# A nanobody against a mixed helix and strand surface

How does a binder cover oily side chains without stranding the polar groups between them? That is the problem posed by this site on DealDRAFT_1984, a UPF0102 protein from Bacillota. One helix displays aromatic, aliphatic, amide and charged side chains together, with loops and strand-borne aromatic rings nearby.

Target sequence: MKTLGQKGEELAVDHLRRAGYLILARNWRCERGEIDIVAKAGNILVFVEVKTRRSSRLGTPQEAVDFRKQEKLRHLAYRFINATGITAAEYRFDVAAVNAKNNTVTIIKNAF

Starting nanobody: EVQLVESGGGLVQPGGSLRLSCAASGVTSSNNLMGWFRQAPGKGREFVATHLIYGGEDRTNYADSVKGRFTISRDNAGNSVYLQMNSLRAEDTAVYYCLFFRLVSSTTEPSGQYWGQGTQVTVSS

Predicted starting complex, target first:
Amino acid sequence: MKTLGQKGEELAVDHLRRAGYLILARNWRCERGEIDIVAKAGNILVFVEVKTRRSSRLGTPQEAVDFRKQEKLRHLAYRFINATGITAAEYRFDVAAVNAKNNTVTIIKNAF
Amino acid sequence: EVQLVESGGGLVQPGGSLRLSCAASGVTSSNNLMGWFRQAPGKGREFVATHLIYGGEDRTNYADSVKGRFTISRDNAGNSVYLQMNSLRAEDTAVYYCLFFRLVSSTTEPSGQYWGQGTQVTVSS
């Protein structure tokens, strides 16, 4: 019943929780788009883009987030903070690279 | 360097009004979020209101406890944010802090949040 994206997101969430992160939101949406995961690591508010693959042929799903997507995610982060009032001393944009075939998760911190 | 100066706090009777001001200097980006948080003695810092400007749009948000009583606004020409506080209650007593928040993609411009020194609001008979 779960899509590839839903499985990848669940794996990413589980990984973050085991690492001690507090999950604040999943699939947080506004009219401008969606943030896959918002989490807090101590005083760091982390916005996570999940990239999931069944096949890891040409290397990693960690490929760079292009400039257009980077700017979209910054806008969404502003929208999240404005809508919720949640802040932190530091902010970070991460990529969760998920291989759904073998259930591995790699967190690429400060991806952009 | 972003610097924030709050003003407008004071002592006021229940049901009264105050207007807080926060002047931001060192602001170079048009995309930012400004707002107000408050901290009562012995408690954590609490969200009050925010005003986002991004891409020519603006948006506000308020904590449930202040909706209908408080209004956040901006001086678009002067990088100032205001909080009009009406129908004040004893529970509104706190130090009010101005927030300025900016995210940037450049390694030459720091992302972060900036806080003012705070201004005391006291609502007492």

Every structure and outcome here is computed, and none rests on a binding measurement. Numbering runs sequentially along each chain rather than following an antibody scheme. All replacements are in the nanobody, and each trial is compared with the incumbent, the best design up to that point.

## The CDR3 loop

Trial 1. The binder's F101 rests against the target's Y78, I81 and Y91. What happens with F101M, which trades its ring for a flexible chain?

Result: The replacement is predicted to be damaging. Methionine keeps I81 and Y91 but loses Y78, and the binder's L103 leaves the target's F93. A broad, rigid ring probably spans this patch better.

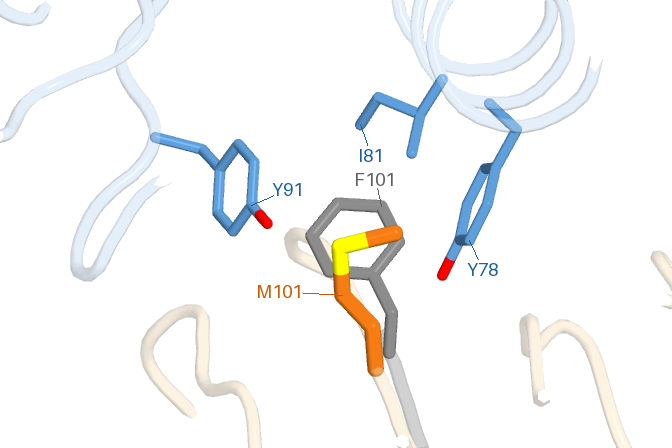
F101M beside target Y78, I81 and Y91, with the old side chain gray, the new one orange and target residues blue. Dashes in these pictures mark polar contacts in a single prediction; the text goes by what most predictions agree on, which may be fewer bonds.

Trial 2. Further along the loop, S105 only grazes the target's R74. What does S105P do?

Result: Proline is predicted to be advantageous, and S105P joins the incumbent. The new ring lies against R74. Because proline restricts the backbone, it may also lower the cost of ordering CDR3 on binding.

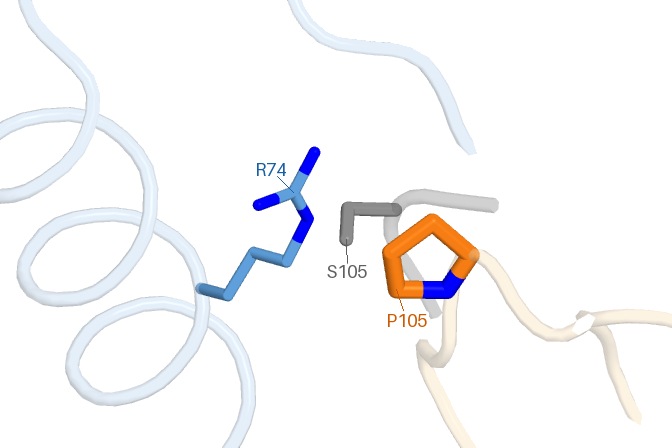
S105P with target R74.

## CDR1 and CDR2 along the target helix

Trial 3. In CDR1, N31 makes a backbone hydrogen bond with the target's Y78, which N32 brushes. How do N31I and N32E fare together?

Result: The pair is predicted to be damaging. E32 gains packing and a hydrogen bond with Y78, but I31 has no lasting target contact. The binder's F101 also loses Y78, and L103 loses the target's F93. These losses may outweigh the gains, though neither replacement can be blamed individually.

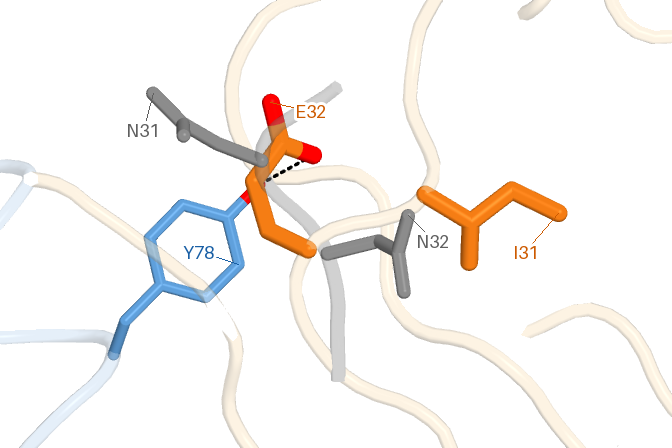
N31I and N32E near target Y78.

Trial 4. T50, in CDR2, hydrogen-bonds to both the side chain and the backbone of the target's N82. Does it matter if T50S removes a methyl group?

Result: Serine is predicted to be damaging here, although the bonds to N82 survive. Elsewhere, the binder's F37 loses the target's T87, and Q113 loses its hydrogen bond to the target's Y91. The contacts at position 50 itself do not explain the outcome.

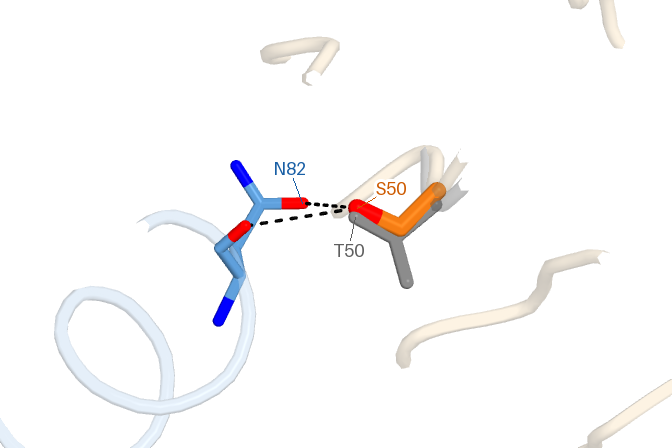
T50S with target N82.

Trial 5. The binder's L52 lies across the target's Y78, R79 and N82, while N32 sits at the edge of Y78. What follows from N32S with L52K?

Result: Severe damage is predicted, and no reliable binding arrangement emerges. Lysine would put a positive charge on a packing surface beside R79. That is a plausible cause, but N32S may contribute.

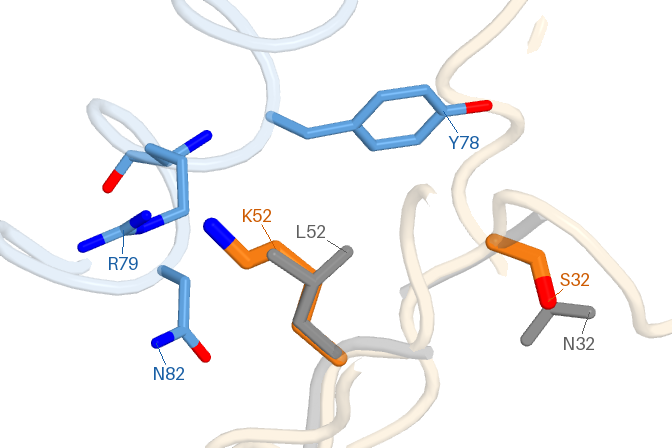
L52K and N32S, laid onto the earlier design's pose, with target Y78, R79 and N82.

Trial 6. Return to N31 and its backbone hydrogen bond with the target's Y78. What does N31V do alone?

Result: Valine is predicted to be damaging. Like isoleucine before it, it keeps no stable contact with the target, although the binder's L103 picks up the target's A77. Both residues branch next to the backbone, which may disfavor the loop shape that presents the hydrogen bond.

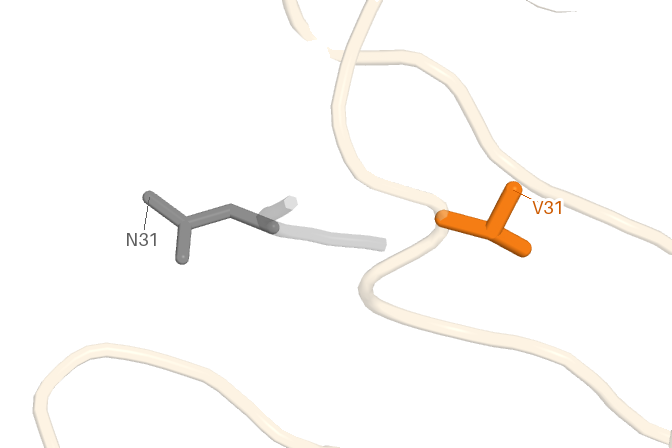
N31V, with the old binder laid onto the new pose and no target residue near enough to draw.

Trial 7. The binder's H51 scarcely reaches the target's N82, and L52 covers Y78, R79 and N82. L103 packs against the target's Y78, Y91 and F93 and bonds to Y78 through its backbone. What comes of H51L, L52T and L103I together?

Result: The combination is predicted to be severely damaging, leaving no trustworthy model of the complex. Threonine shortens one packing side chain and isoleucine reshapes another, so the fit around Y78 may suffer from both directions. The separate effects are unknown.

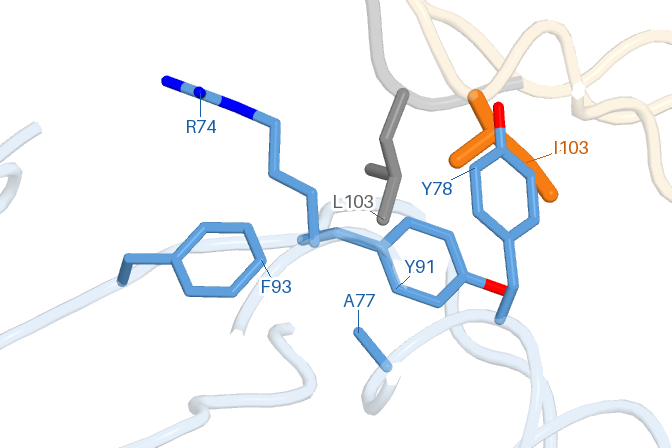
L103I, with the variant laid onto the earlier design's pose, among target R74, A77, Y78, Y91 and F93.

Trial 8. T50 bonds to the target's N82, and the binder's Y54 leans on the target's H75 and Y78. Can T50Y with Y54N put an aromatic ring at one position while removing it from the other?

Result: This exchange is predicted to be highly damaging, and the nanobody finds no dependable placement. Tyrosine may be too bulky beside N82, while asparagine offers much less surface to H75 and Y78.

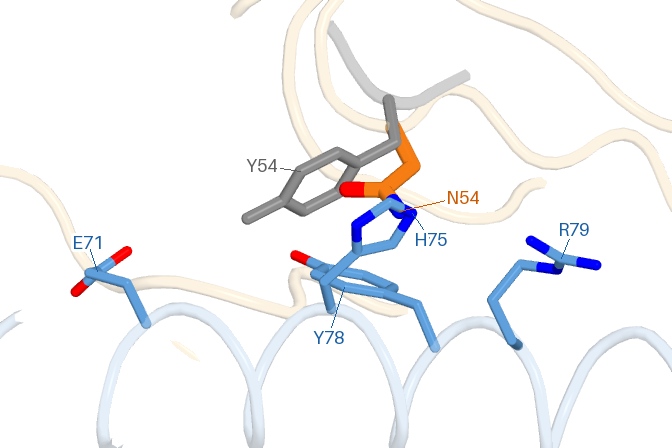
Y54N, with the variant laid onto the earlier design's pose, near target E71, H75, Y78 and R79.

Trial 9. Take the same positions, with T50 at the target's N82 and Y54 at its H75 and Y78. How do T50H and Y54T compare with the incumbent?

Result: They too are predicted to be severely damaging, with no convincing docked structure. Both this trial and the previous one enlarge residue 50 and shrink residue 54, so they cannot separate crowding from lost ring packing.

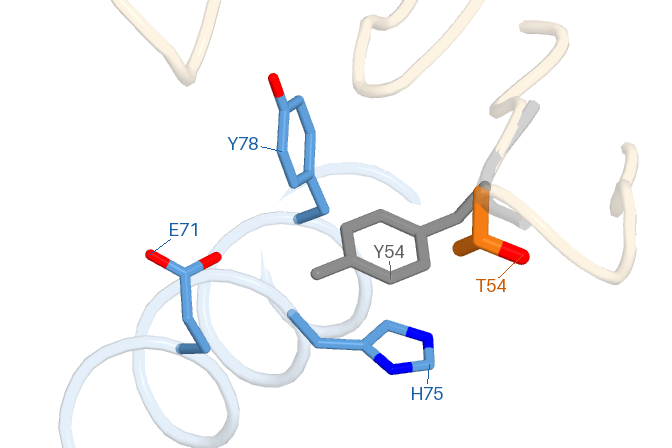
Y54T, with the variant laid onto the earlier design's pose, near target E71, H75 and Y78.

Trial 10. What happens when L52G alone removes the side chain that covers the target's Y78, R79 and N82?

Result: This single replacement is predicted to be severely damaging, and the binding arrangement becomes uncertain. Glycine would leave a gap and loosen the backbone. Since the variants with lysine and threonine here also fare badly, leucine's nonpolar bulk seems to matter.

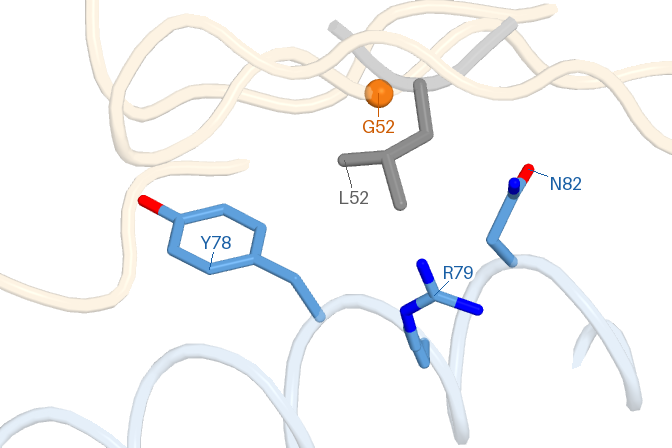
L52G with target Y78, R79 and N82.

## CDR3 and the neighboring loops

Trial 11. The binder's R102 makes glancing contact with the target's Y78, and V104 has no steady partner. What is the effect of R102H with V104P?

Result: The pair is predicted to be advantageous, and both enter the incumbent. H102 still only skims Y78, and P104 just reaches the target's R74, so contacts explain little. Another proline may stiffen the loop, or removing a positive charge may suit an arginine-bearing surface.

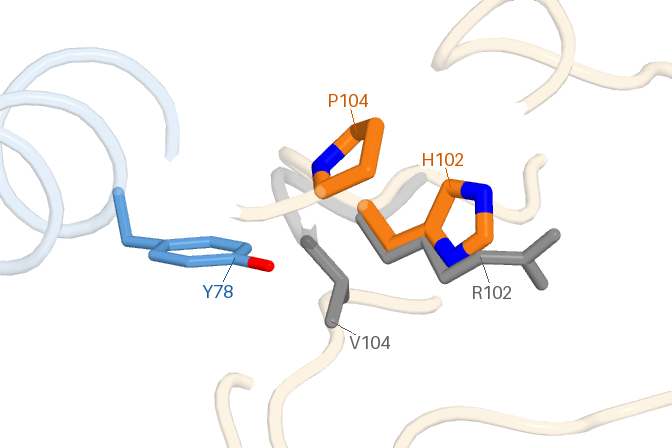
R102H and V104P with target Y78.

Trial 12. The binder's L33 packs against the target's I81 and N82. E57 forms a salt bridge with the target's R32 while lying near its like-charged E31, and P105 now only brushes its R74. What do L33N, E57S and P105R do?

Result: Together they are predicted to be severely damaging, and no credible complex remains. Asparagine puts an amide against oily I81, serine gives up the salt bridge, and arginine brings positive charge toward R74. Any of these could be responsible.

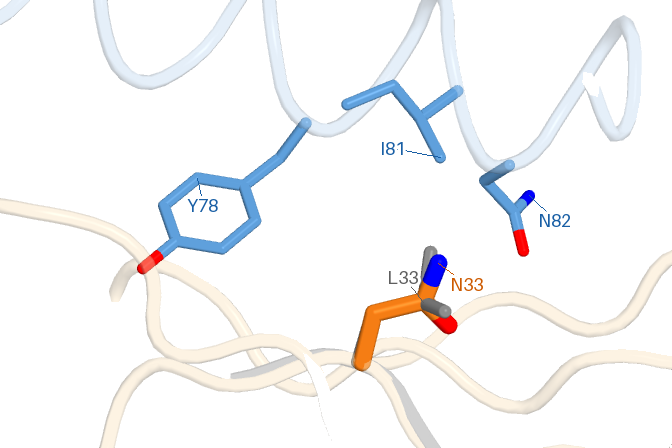
L33N, with the variant laid onto the earlier design's pose, beside target Y78, I81 and N82.

Trial 13. F101 still bridges the target's Y78, I81 and Y91. What difference does the added hydroxyl of F101Y make?

Result: Tyrosine is predicted to be severely damaging. It keeps I81 and reaches the target's T87, but leaves both Y78 and Y91. The binder's L103 also loses the target's F93, and Q113 its hydrogen bond to Y91. The hydroxyl probably cannot fit where the plain ring sits. With the methionine result, this suggests a site selective for both shape and nonpolar character.

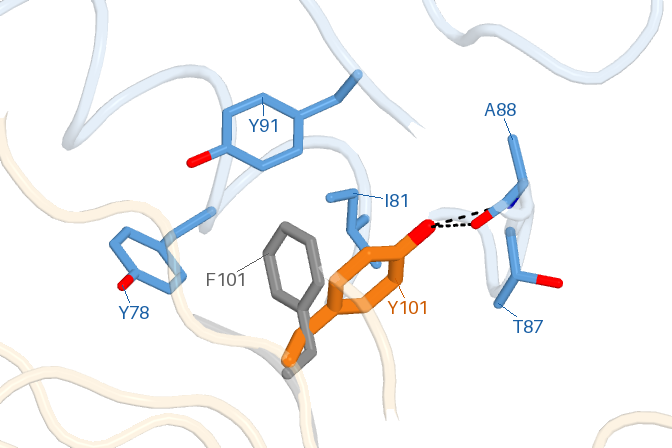
F101Y among target Y78, I81, T87, A88 and Y91.

Trial 14. L33 touches the target's I81 and N82, and T50 bonds to N82. Q113 hydrogen-bonds to the target's A88 backbone and to Y91, against which it also packs. How do L33I, T50S and Q113H fare?

Result: The set is predicted to be advantageous, and all three are carried forward. I33 adds packing on the target's Y78. H113 gives up A88 but keeps its Y91 interactions and rests on the target's T87, as does the framework's W115. S50 retains only the side-chain bond to N82. Broader packing may explain the gain. T50S alone was predicted to be damaging in an earlier background, so its inclusion does not show that it helps.

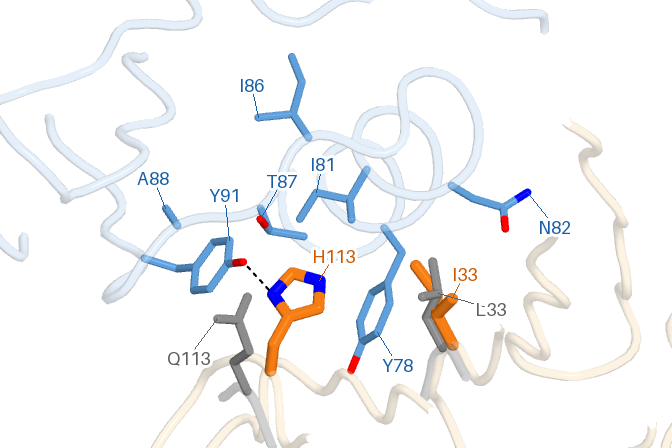
Q113H and L33I with target Y78, I81, N82, I86, T87, A88 and Y91.

Trial 15. The binder's R59 forms a salt bridge with the target's E31 but lies against its like-charged R79. L103 packs on the target's R74, Y78, Y91 and F93, with a backbone bond to Y78. What about R59Q with L103Y?

Result: The pair is predicted to be tolerated, with no clear change, so the incumbent stays. Q59 exchanges both attraction and repulsion for a hydrogen bond to R79. Y103 keeps the aromatic contacts and adds backbone-mediated hydrogen bonds with R74 and Y91. Each replacement may be neutral, or their effects may cancel.

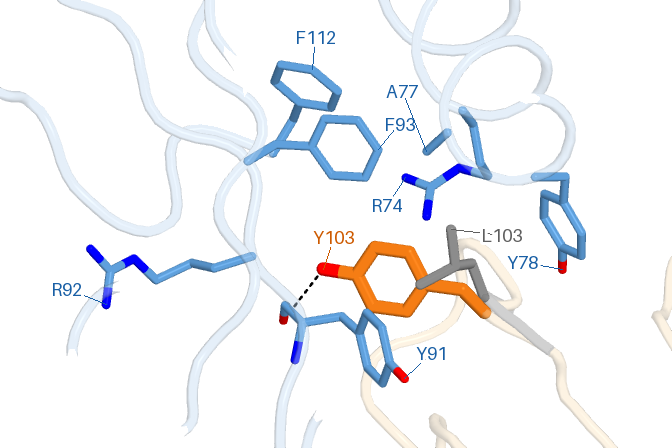
L103Y with target R74, A77, Y78, Y91, R92, F93 and F112.

## Around the target's I81 and N82

Trial 16. I33 contacts the target's Y78, I81 and N82, while the binder's G112 lightly touches the target's Y91. What follows from I33L with G112K?

Result: These replacements are predicted to be damaging. Leucine loses Y78, K112 only grazes the target's A89, and the binder's H113 and W115 both leave the target's T87. New contacts elsewhere apparently do not compensate. This fits a preference for isoleucine at 33, but replacing the glycine could also disturb CDR3.

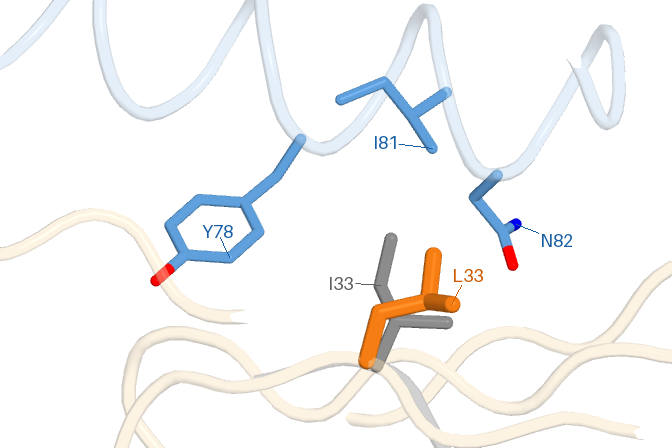
I33L with target Y78, I81 and N82.

Trial 17. S50 hydrogen-bonds to the target's N82. What does the long, charged side chain of S50R do here?

Result: Arginine is predicted to be severely damaging. It abandons N82, bonds to the backbone of the target's I81, and packs on I81 and T87. Meanwhile the binder's F37 loses T87, L52 loses the target's R79, and N61 loses its bond to the N82 backbone. As the tyrosine and histidine variants also suggest, a large residue here probably displaces its neighbors.

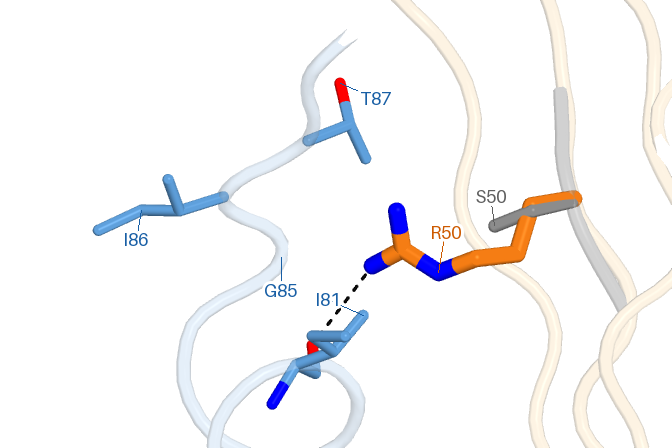
S50R, with the old binder laid onto the new pose, near target I81, G85, I86 and T87.

## The interface as a whole

The best design is the incumbent from trial 14, carrying L33I, T50S, R102H, V104P, S105P and Q113H. It is predicted to be far better than the starting nanobody, and its interface is modelled with confidence.

Final sequence: EVQLVESGGGLVQPGGSLRLSCAASGVTSSNNIMGWFRQAPGKGREFVASHLIYGGEDRTNYADSVKGRFTISRDNAGNSVYLQMNSLRAEDTAVYYCLFFHLPPSTTEPSGHYWGQGTQVTVSS

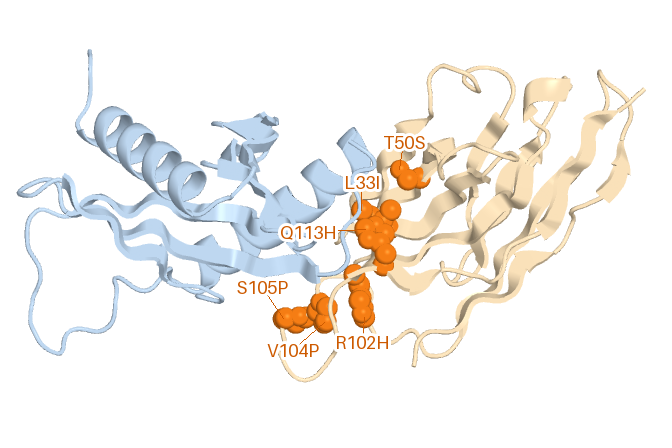
The whole final complex, with the target pale blue, the binder pale orange and side chains that differ from the start as orange spheres.

What does this target want? The predictions favor nonpolar cover around its Y78 and I81, extending to Y91 and F93. The clearest preferences in the binder are leucine at 52 and phenylalanine at 101. The best design supports these with isoleucine at 33, a tyrosine ring at 54 and leucine at 103, where tyrosine is also tolerated alongside R59Q.

For polar contacts, the predictions favor a small hydroxyl-bearing residue at 50 facing the target's N82, and asparagine at 31 with its backbone bond to Y78. The best design also keeps N61 bonded to the target backbone and E57 and R59 in salt bridges, though no trial isolates their value. At the rim, the predictions favor proline at 105 and, as parts of combinations, proline at 104 and histidines at 102 and 113.

They disfavor bulk at 50, a shortened or charged side chain at 52, valine or isoleucine at 31, and either a flexible chain or an added hydroxyl at 101. New contacts appear to be worth little when they cost the existing packing around the target's Y78.